# Changing a minibinder against a helix-turn-helix family protein

The target was a helix-turn-helix family protein from Lactobacillales.

Target sequence: MRNNDEIIDILNKLKEEKGLSLSELARRVNMAKSALSRYFNKTRQFPLNRVEDFADVLGVSSEFILGFDSNSKAIDITTIYNELEPPRQKVVYKFAERQLQEQNEKPKVVQLPIIEDDKEIEILSGHESAAGFAILGDDSNMTSTVMKASKVPNGADEVVEIKGNSMEPLIMNGEQVFIRHQPSVENGEIAIVAIIDDGITCKKVYYDDAEGTVTLESVNDDYEDMVFPVEDIRIIGKVLGK

Starting binder: SKLRRFPPRLIYFYVRIIDRALKRMLPPGTIYEILADDEGYMSVLIDKALGAEKFPEVARFMRRRYGVAAGLYDAQ

A model of the two together, with the target as the first chain:
């Protein structure tokens, strides 16, 4: 990954290539000019959560700005078009013309932003969680994995493999579940839970505010419920599904 | 609750995860910055105008869940 100096150098180069002033770039990314000026003169670190906004305006990928894939710079359709035989050029031209016409006829139609592309996306892959007795884990050993976007629920942050039988038949031993990282869940929701000085487990969660306790319920009736003080429990994430 | 040193290949992936978490935890329209240094440590700066009330909870969560430091700042 590029460091801050290198990121700013790339952003400035791309800005100059597009012929944009600092004021115009700031306007396009919806940022105060004074903030952008501090980033560009390197008196303040560039916020990595804004890389995508700059990538979109500058016509490149976020990965190109960050230095992961130098080949992700904006595709020049003119180069590809000129290499096509004339009959294929005509097909491409008619398609582009139709796309422009459709864009001009639908300026205010709100479409659902449902991304149904089956392209691969990257998702965090955490430690295995035993459904009964778990080993205490931290995030230092987590990795990423690639999955098809159609298989990943909206809002999923991590995929977790479940070990043990305490959530059977709802979640079988060896199954993977998707979780959203959040500090709490509603009563009856299933979560990945860290138990102080014990480990990580998957359970149904019930709060008792009057007693200051949390009950961890197994779906499998062969397993007893566990009751802990609320301060001994940390929600790692809500289970969204399989 | 140690601060985590992130592998460079995972930093931007965590930026996206942390961004989603901050959007869920902070009032709509809160300005924030997600930063990484050359040593691989990540931090978040949360604008005090809208973020100050939720900041203690958010800071604790960022530290415990991700090993990420948090601070308040003035975005203006």
């Amino acid at each position: 990954m590029r460091n801050n100096d290198e990121i700013i150098d790339i952003l400035n180069k791309l800005k100059e290539e597009k012929g944009l002033s600092l004021s115009e770039l700031a306007r396009r990314v919806n940022m105060a000019k004074s903030a952008l000026s501090r980033y560009f003169n390197k008196t303040r670190q560039f916020p990595l959560n804004r890389v995508e906004d700059f990538a979109d305006v500058l016509g490149v990928s976020s990965e190109f700005i960050l230095g992961f894939d130098s080949n992700s710079k904006a595709i020049d359709i003119t180069t590809i078009y000129n290499e096509l035989e004339p009959p294929r050029q005509k097909v491409v031209y008619k398609f582009a013309e139709r796309q422009l016409q459709e864009q001009n006829e639908k300026p205010k139609v709100v479409q659902l932003p449902i991304i149904e592309d089956d392209k691969e996306i990257e998702i965090l892959s955490g430690h295995e969680s035993a459904a009964g007795f778990a080993i205490l884990g931290d995030d230092s050993n987590m990795t990423s994995t690639v999955m098809k976007a159609s298989k990943v629920p909206n809002g999923a942050d991590e995929v977790v493999e479940i070990k043990g039988n305490s959530m059977e038949p709802l979640i079988m031993n060896g199954e993977q579940v998707f979780i959203r990282h959040q500090p709490s869940v509603e009563n009856g929701e299933i979560a990945i839970v860290a138990i102080i000085d014990d480990g990580i487990t998957c359970k149904k969660v019930y709060y008792d505010d009057a007693e200051g306790t949390v009950t961890l319920e197994s779906v499998n009736d062969d397993y007893e419920d566990m009751v802990f003080p609320v301060e001994d429990i940390r929600i790692i994430g809500k289970v969204l599904g399989k | 609750s140690k601060l985590r040193r992130f592998p460079p290949r995972l930093i931007y992936f965590y930026v996206r995860i942390i961004d989603r978490a901050l959007k869920r935890m902070l009032p709509p329209g809160t300005i924030y910055e997600i930063l990484a240094d050359d040593e691989g440590y990540m931090s978040v700066l949360i604008d005090k105008a809208l973020g100050a009330e939720k900041f203690p909870e958010v800071a604790r969560f960022m530290r415990r869940r991700y090993g990420v430091a948090a601070g308040l700042y003035d975005a203006q």

Every structure and every shift in binding described here was computed from predicted interfaces, not measured.

1. The first variant combined Y14A and D37R, and it ranked far lower than the starting design. Y14, on the binder's first helix, had rested against target L124, while D37, on its first strand, had only grazed target Q45. With a ring removed and a charge reversed, no reliable pose emerged, and we could not tell which change was responsible.

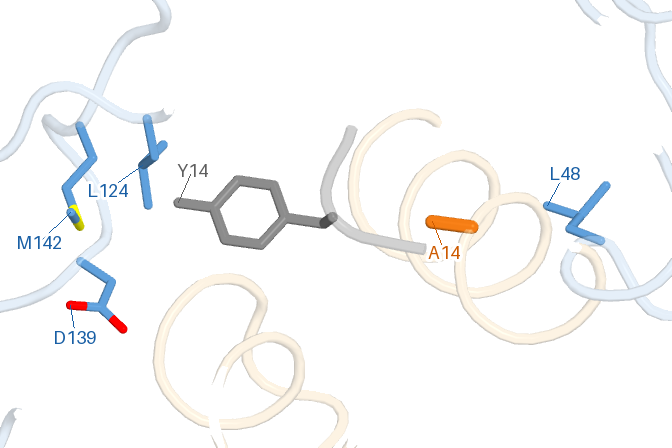
Y14A on the earlier pose near target L48, L124, D139 and M142, with the old side chain gray, the new one orange and target residues blue. Dashes in these pictures mark polar contacts in a single prediction; a bond that most other predictions lack is treated as absent in the text.

2. R24K ranked about level with the running best, still the starting design. On the first helix, arginine had formed a salt bridge with target D157 while lying against the like-charged target R180. Lysine held no lasting contact, and the binder took a different pose. Perhaps an attraction and a repulsion were given up together.

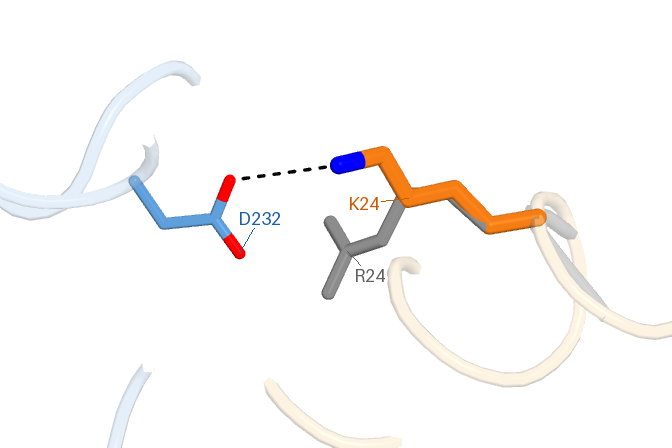
R24K near target D232, with the old binder laid onto the new pose.

3. With R4H, the ranking hardly moved. This loop arginine had hydrogen-bonded to the backbone of target D139, and the shorter histidine found no stable partner. The binder shifted, losing contacts with target L124 and E122 but bringing its R9 to target I196 and its F13 to target R234. Those exchanges may have balanced out.

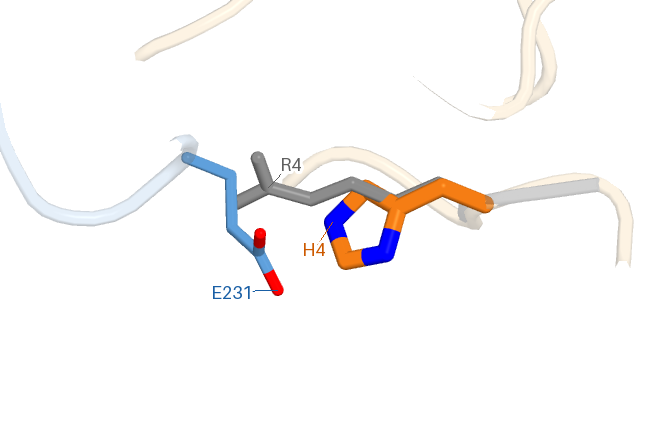
R4H near target E231, with the old binder laid onto the new pose.

4. Y12L also left the ranking about where it was. Tyrosine, on the first helix, had hydrogen-bonded to target S62 and lain against target L66 and F68. In a different pose, leucine touched target S62, E63 and L66. It has no hydroxyl, so that hydrogen bond appeared dispensable.

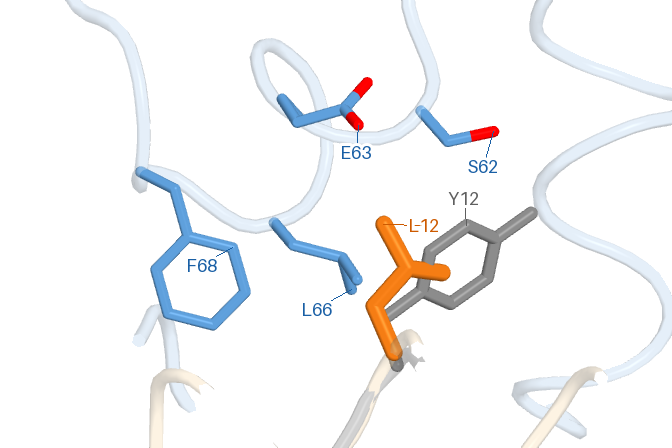
Y12L with target S62, E63, L66 and F68, the old binder laid onto the new pose.

5. R9T ranked much like the running best. Both residues merely brushed target F68 from the first helix, so there was probably little to lose. The pose shifted, and binder Y14 and I17 left target L124 at no evident cost.

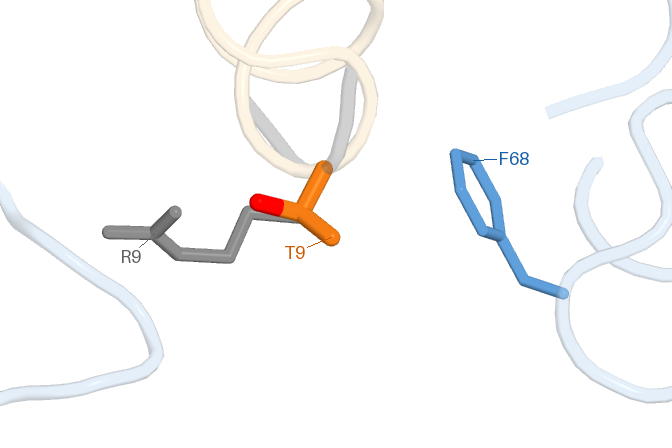
R9T beside target F68, with the old binder laid onto the new pose.

6. F61H made no real difference to the ranking. From the second helix, phenylalanine had covered target H181, Q182 and P183. The more polar histidine kept no regular contact as the binder shifted, suggesting that this patch was not essential to the starting design.

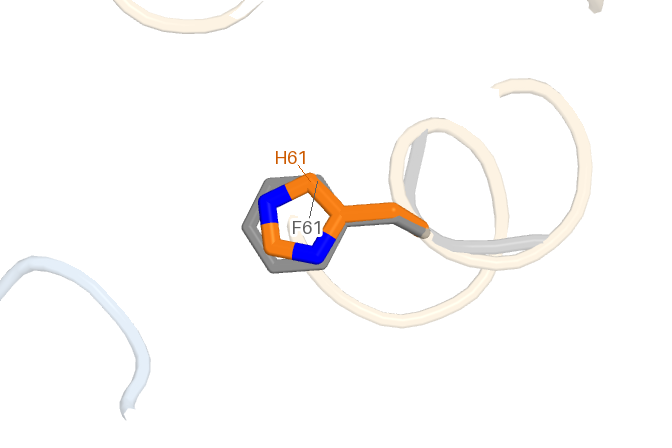
F61H with the old binder laid onto the new pose, and no target residue close enough to draw.

7. I34N ranked far lower. On the first strand, I34 had paired its backbone with that of target L48, and had both hydrogen-bonded to and nestled against target N49. The variant could not be placed with confidence. Asparagine has the same backbone groups, but it is polar and less suited to strands, so it may have unsettled the structure presenting them.

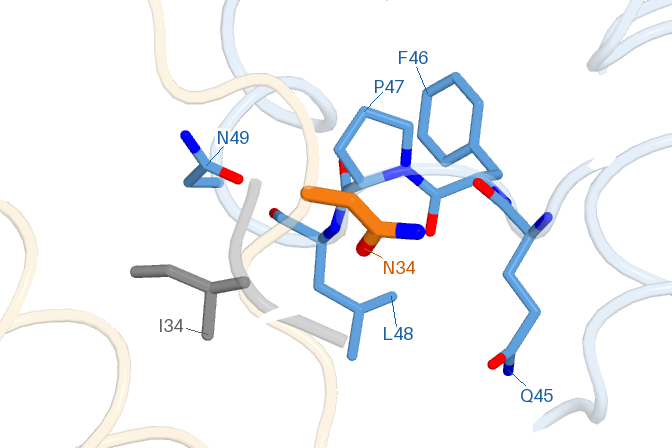
I34N on the earlier pose, beside target Q45, F46, P47, L48 and N49.

8. For R64F, the ranking fell far lower. This loop arginine had leaned on target R234, and with a rigid, uncharged ring in its place no dependable pose was found. That modest contact does not explain so large a drop.

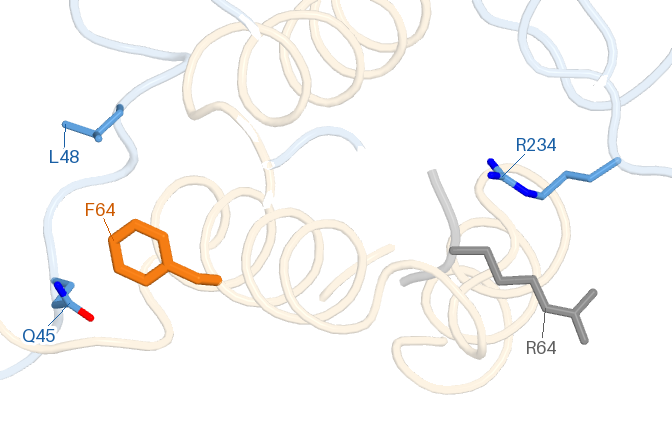
R64F on the earlier pose, with target Q45, L48 and R234.

9. Y12A came out roughly even with the running best. Alanine gave up tyrosine's contacts with target S62 and F68 and only skimmed target L66, while binder R16 lost its salt bridge to target E122. Together with Y12L, this suggested that position 12 did not need a large side chain.

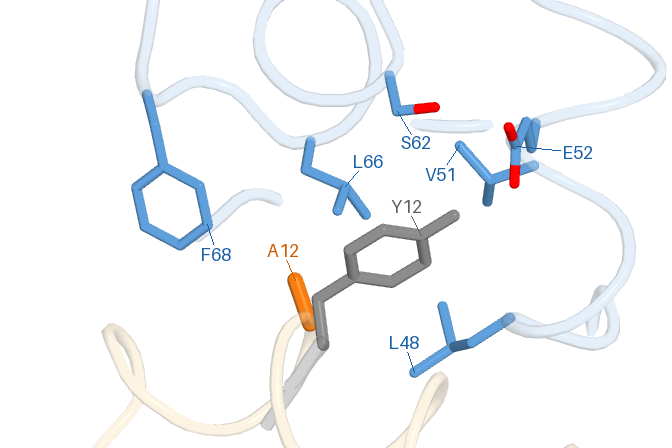
Y12A with target L48, V51, E52, S62, L66 and F68.

10. Y12R and L35I, made together, ranked lower. Arginine traded tyrosine's contacts with target S62 and L66 for salt bridges to target E63 and E122. On the first strand, isoleucine kept leucine's contact with target Q45 but not with target P47. Salt bridges from binder R16 to target E122 and from binder E33 to target R44 disappeared. The new charge pairs may simply have displaced old ones, though neither change could be blamed alone.

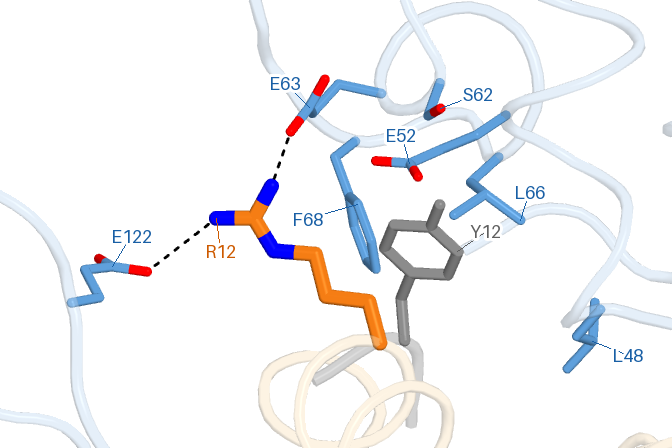
Y12R with target L48, E52, S62, E63, L66, F68 and E122.

11. E57Q ranked about the same. Glutamate, on the second helix, had scarcely reached target P183, and neutral glutamine made no persistent contact. The pose shifted, and binder Y14 again left target L124 harmlessly, so losing that contact probably did not explain the first variant's fall.

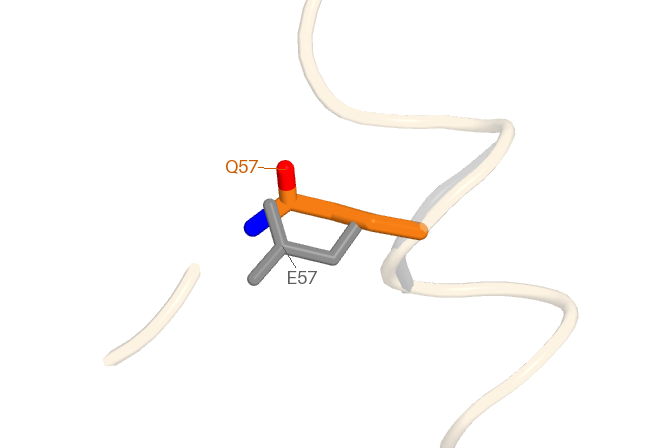
E57Q with the old binder laid onto the new pose, and no target residue within drawing range.

12. Y32N ranked far lower than the running best. On the first strand, Y32 had lain against target N49 and hydrogen-bonded to it through its own backbone. Asparagine left the pose uncertain. As at position 34, a bulky, strand-favoring residue may have been needed to support the backbone contact.

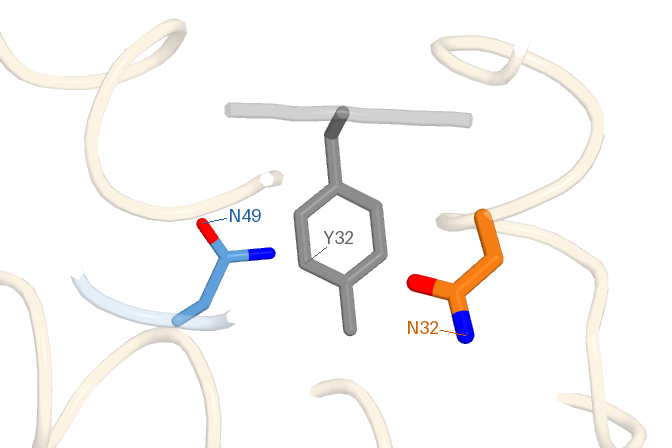
Y32N on the earlier pose, beside target N49.

13. D38L, too, ranked far lower. The aspartate, in the loop after the first strand, had made only glancing contact with target N3 and N4, yet leucine yielded no trustworthy pose. The contacts offer no explanation, although aspartate often stabilizes turns and may have shaped the binder here.

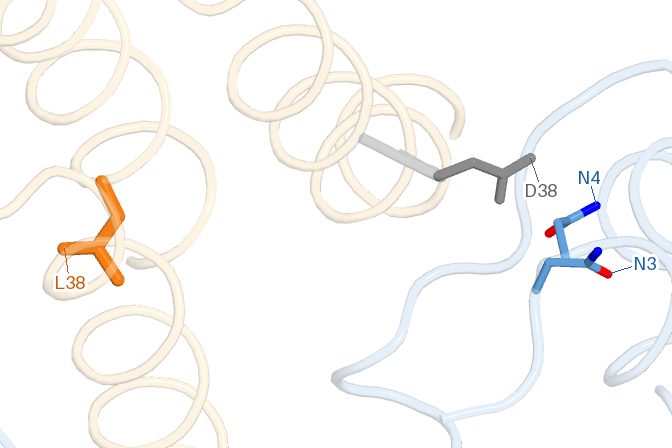
D38L on the earlier pose, near target N3 and N4.

14. R4E left the ranking essentially unchanged. With the charge reversed, position 4 left target D139 for target P183. In the shifted pose, binder R65 gained a hydrogen bond to the backbone of target H181, while contacts with target L124 and E122 were lost. Like R4H, this implied that a positive charge was unnecessary here.

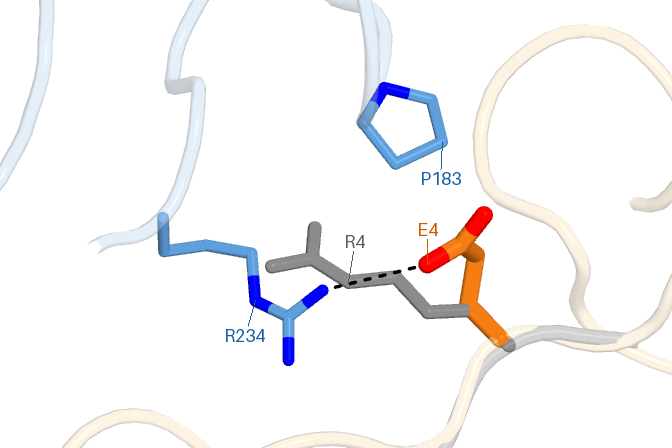
R4E near target P183 and R234, with the old binder laid onto the new pose.

15. The pair A36P and Y66N ranked higher and became the running best. On the first strand, proline retained alanine's backbone hydrogen bond to target Q45 and added contact with target L48. In the loop after the second helix, tyrosine had hydrogen-bonded to target H181, whereas asparagine just grazed target Y207. The binder adopted a different pose. Proline's rigid, nonpolar ring may have suited the target leucine, or the smaller asparagine may have allowed a better fit, but the two were never separated.

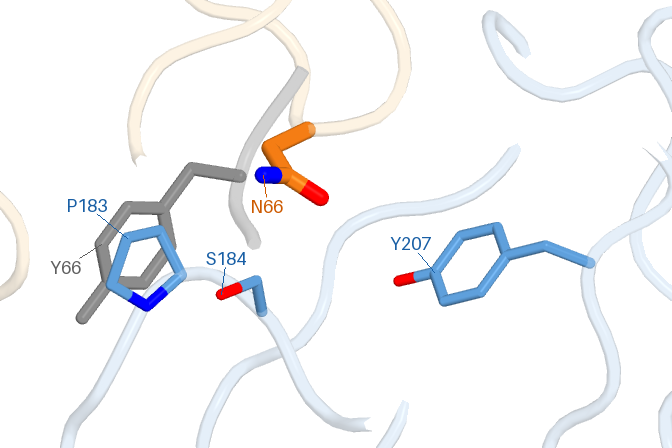
Y66N near target P183, S184 and Y207, with the old binder laid onto the new pose.

16. Added to that design, E33D ranked higher and was carried forward. Glutamate, on the first strand, had hydrogen-bonded to target Y39, touched target P47 and formed a salt bridge with target R44. The shorter aspartate kept the Y39 bond and P47 contact but lost the bridge. Elsewhere, binder R5 paired backbones with target D197, binder Y41 hydrogen-bonded to target D232, and binder R64 reached target D209. These gains may have outweighed the losses, which included binder contacts with target D157 and P183.

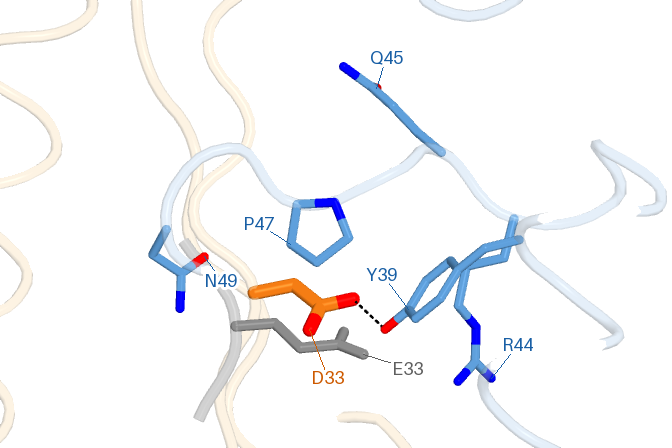
E33D with target Y39, R44, Q45, P47 and N49.

17. R5Y ranked far lower than the new running best. Tyrosine preserved this loop's backbone pairing with target D197 but lost another hydrogen bond to it. The pose shifted, and binder F13, Y14 and I17 came away from target I236, P183 and Q182, respectively. A flexible, positive side chain may have suited the acidic neighbor better, though the drop could also reflect the helix's lost packing.

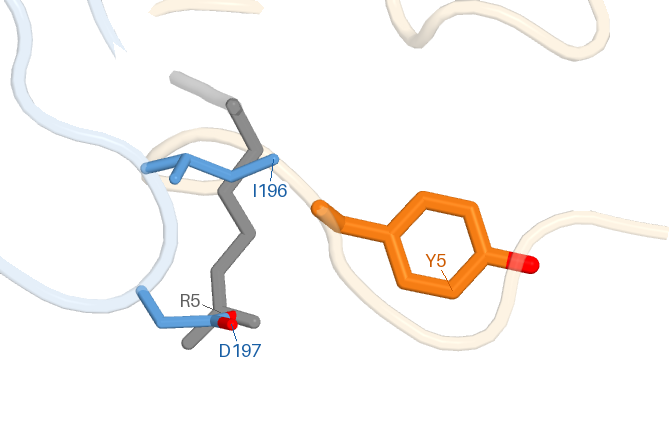
R5Y near target I196 and D197, with the old binder laid onto the new pose.

18. L35F ranked higher and took over as the running best. Leucine had touched target Q45 and P47, and phenylalanine touched only Q45, so local contacts did not explain the gain. Farther away, binder L10 met target L136, binder F13 moved from target I236 to H127, and binder R24 formed a salt bridge with target D157. Binder R5 lost its backbone pairing with target D197, and binder Y12 left target S62. The larger ring may have helped indirectly, by reseating the first helix.

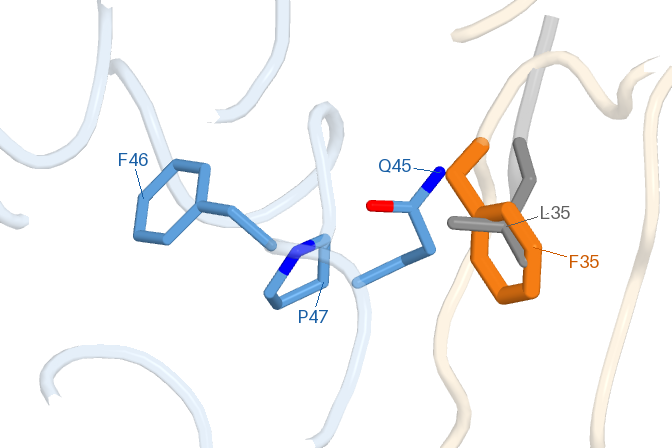
L35F beside target Q45, F46 and P47.

The best design overall carried E33D, L35F, A36P and Y66N. It ranked far higher than the start, with a confidently predicted interface.

Final binder: SKLRRFPPRLIYFYVRIIDRALKRMLPPGTIYDIFPDDEGYMSVLIDKALGAEKFPEVARFMRRRNGVAAGLYDAQ

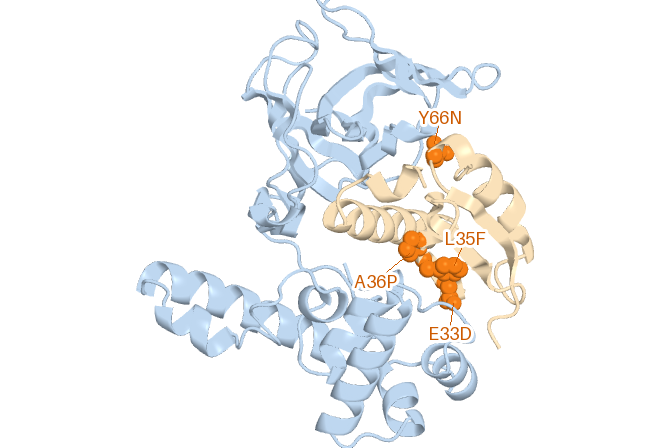
The final complex, with the target pale blue, the binder pale orange and the changed side chains as orange spheres.

So what did this target want? The predictions favored a binder strand laid along target Q45 to N49, with Y32 and I34 providing bulky side chains and backbone hydrogen bonds. Around them, they favored a short acid at 33 facing target Y39, an aromatic ring at 35 against target Q45 and, as a pair, proline at 36 against target L48 with asparagine at 66 near target P183 and Y207.

The final model also placed binder F6 against target A194 and I196, and the nonpolar side chains of binder Y14, I17, I18 and F61 around target P183, though their individual worth in that pose was untested. Binder arginines 5, 9, 24 and 65 met target D197, E63, D157 and D209, respectively.

Positions 4, 9, 12, 24, 57 and 61 tolerated the single changes tried, but only in the starting design. The predictions argued against asparagine at 32 or 34, tyrosine at 5, leucine at 38, phenylalanine at 64, and the pairs Y14A with D37R and Y12R with L35I.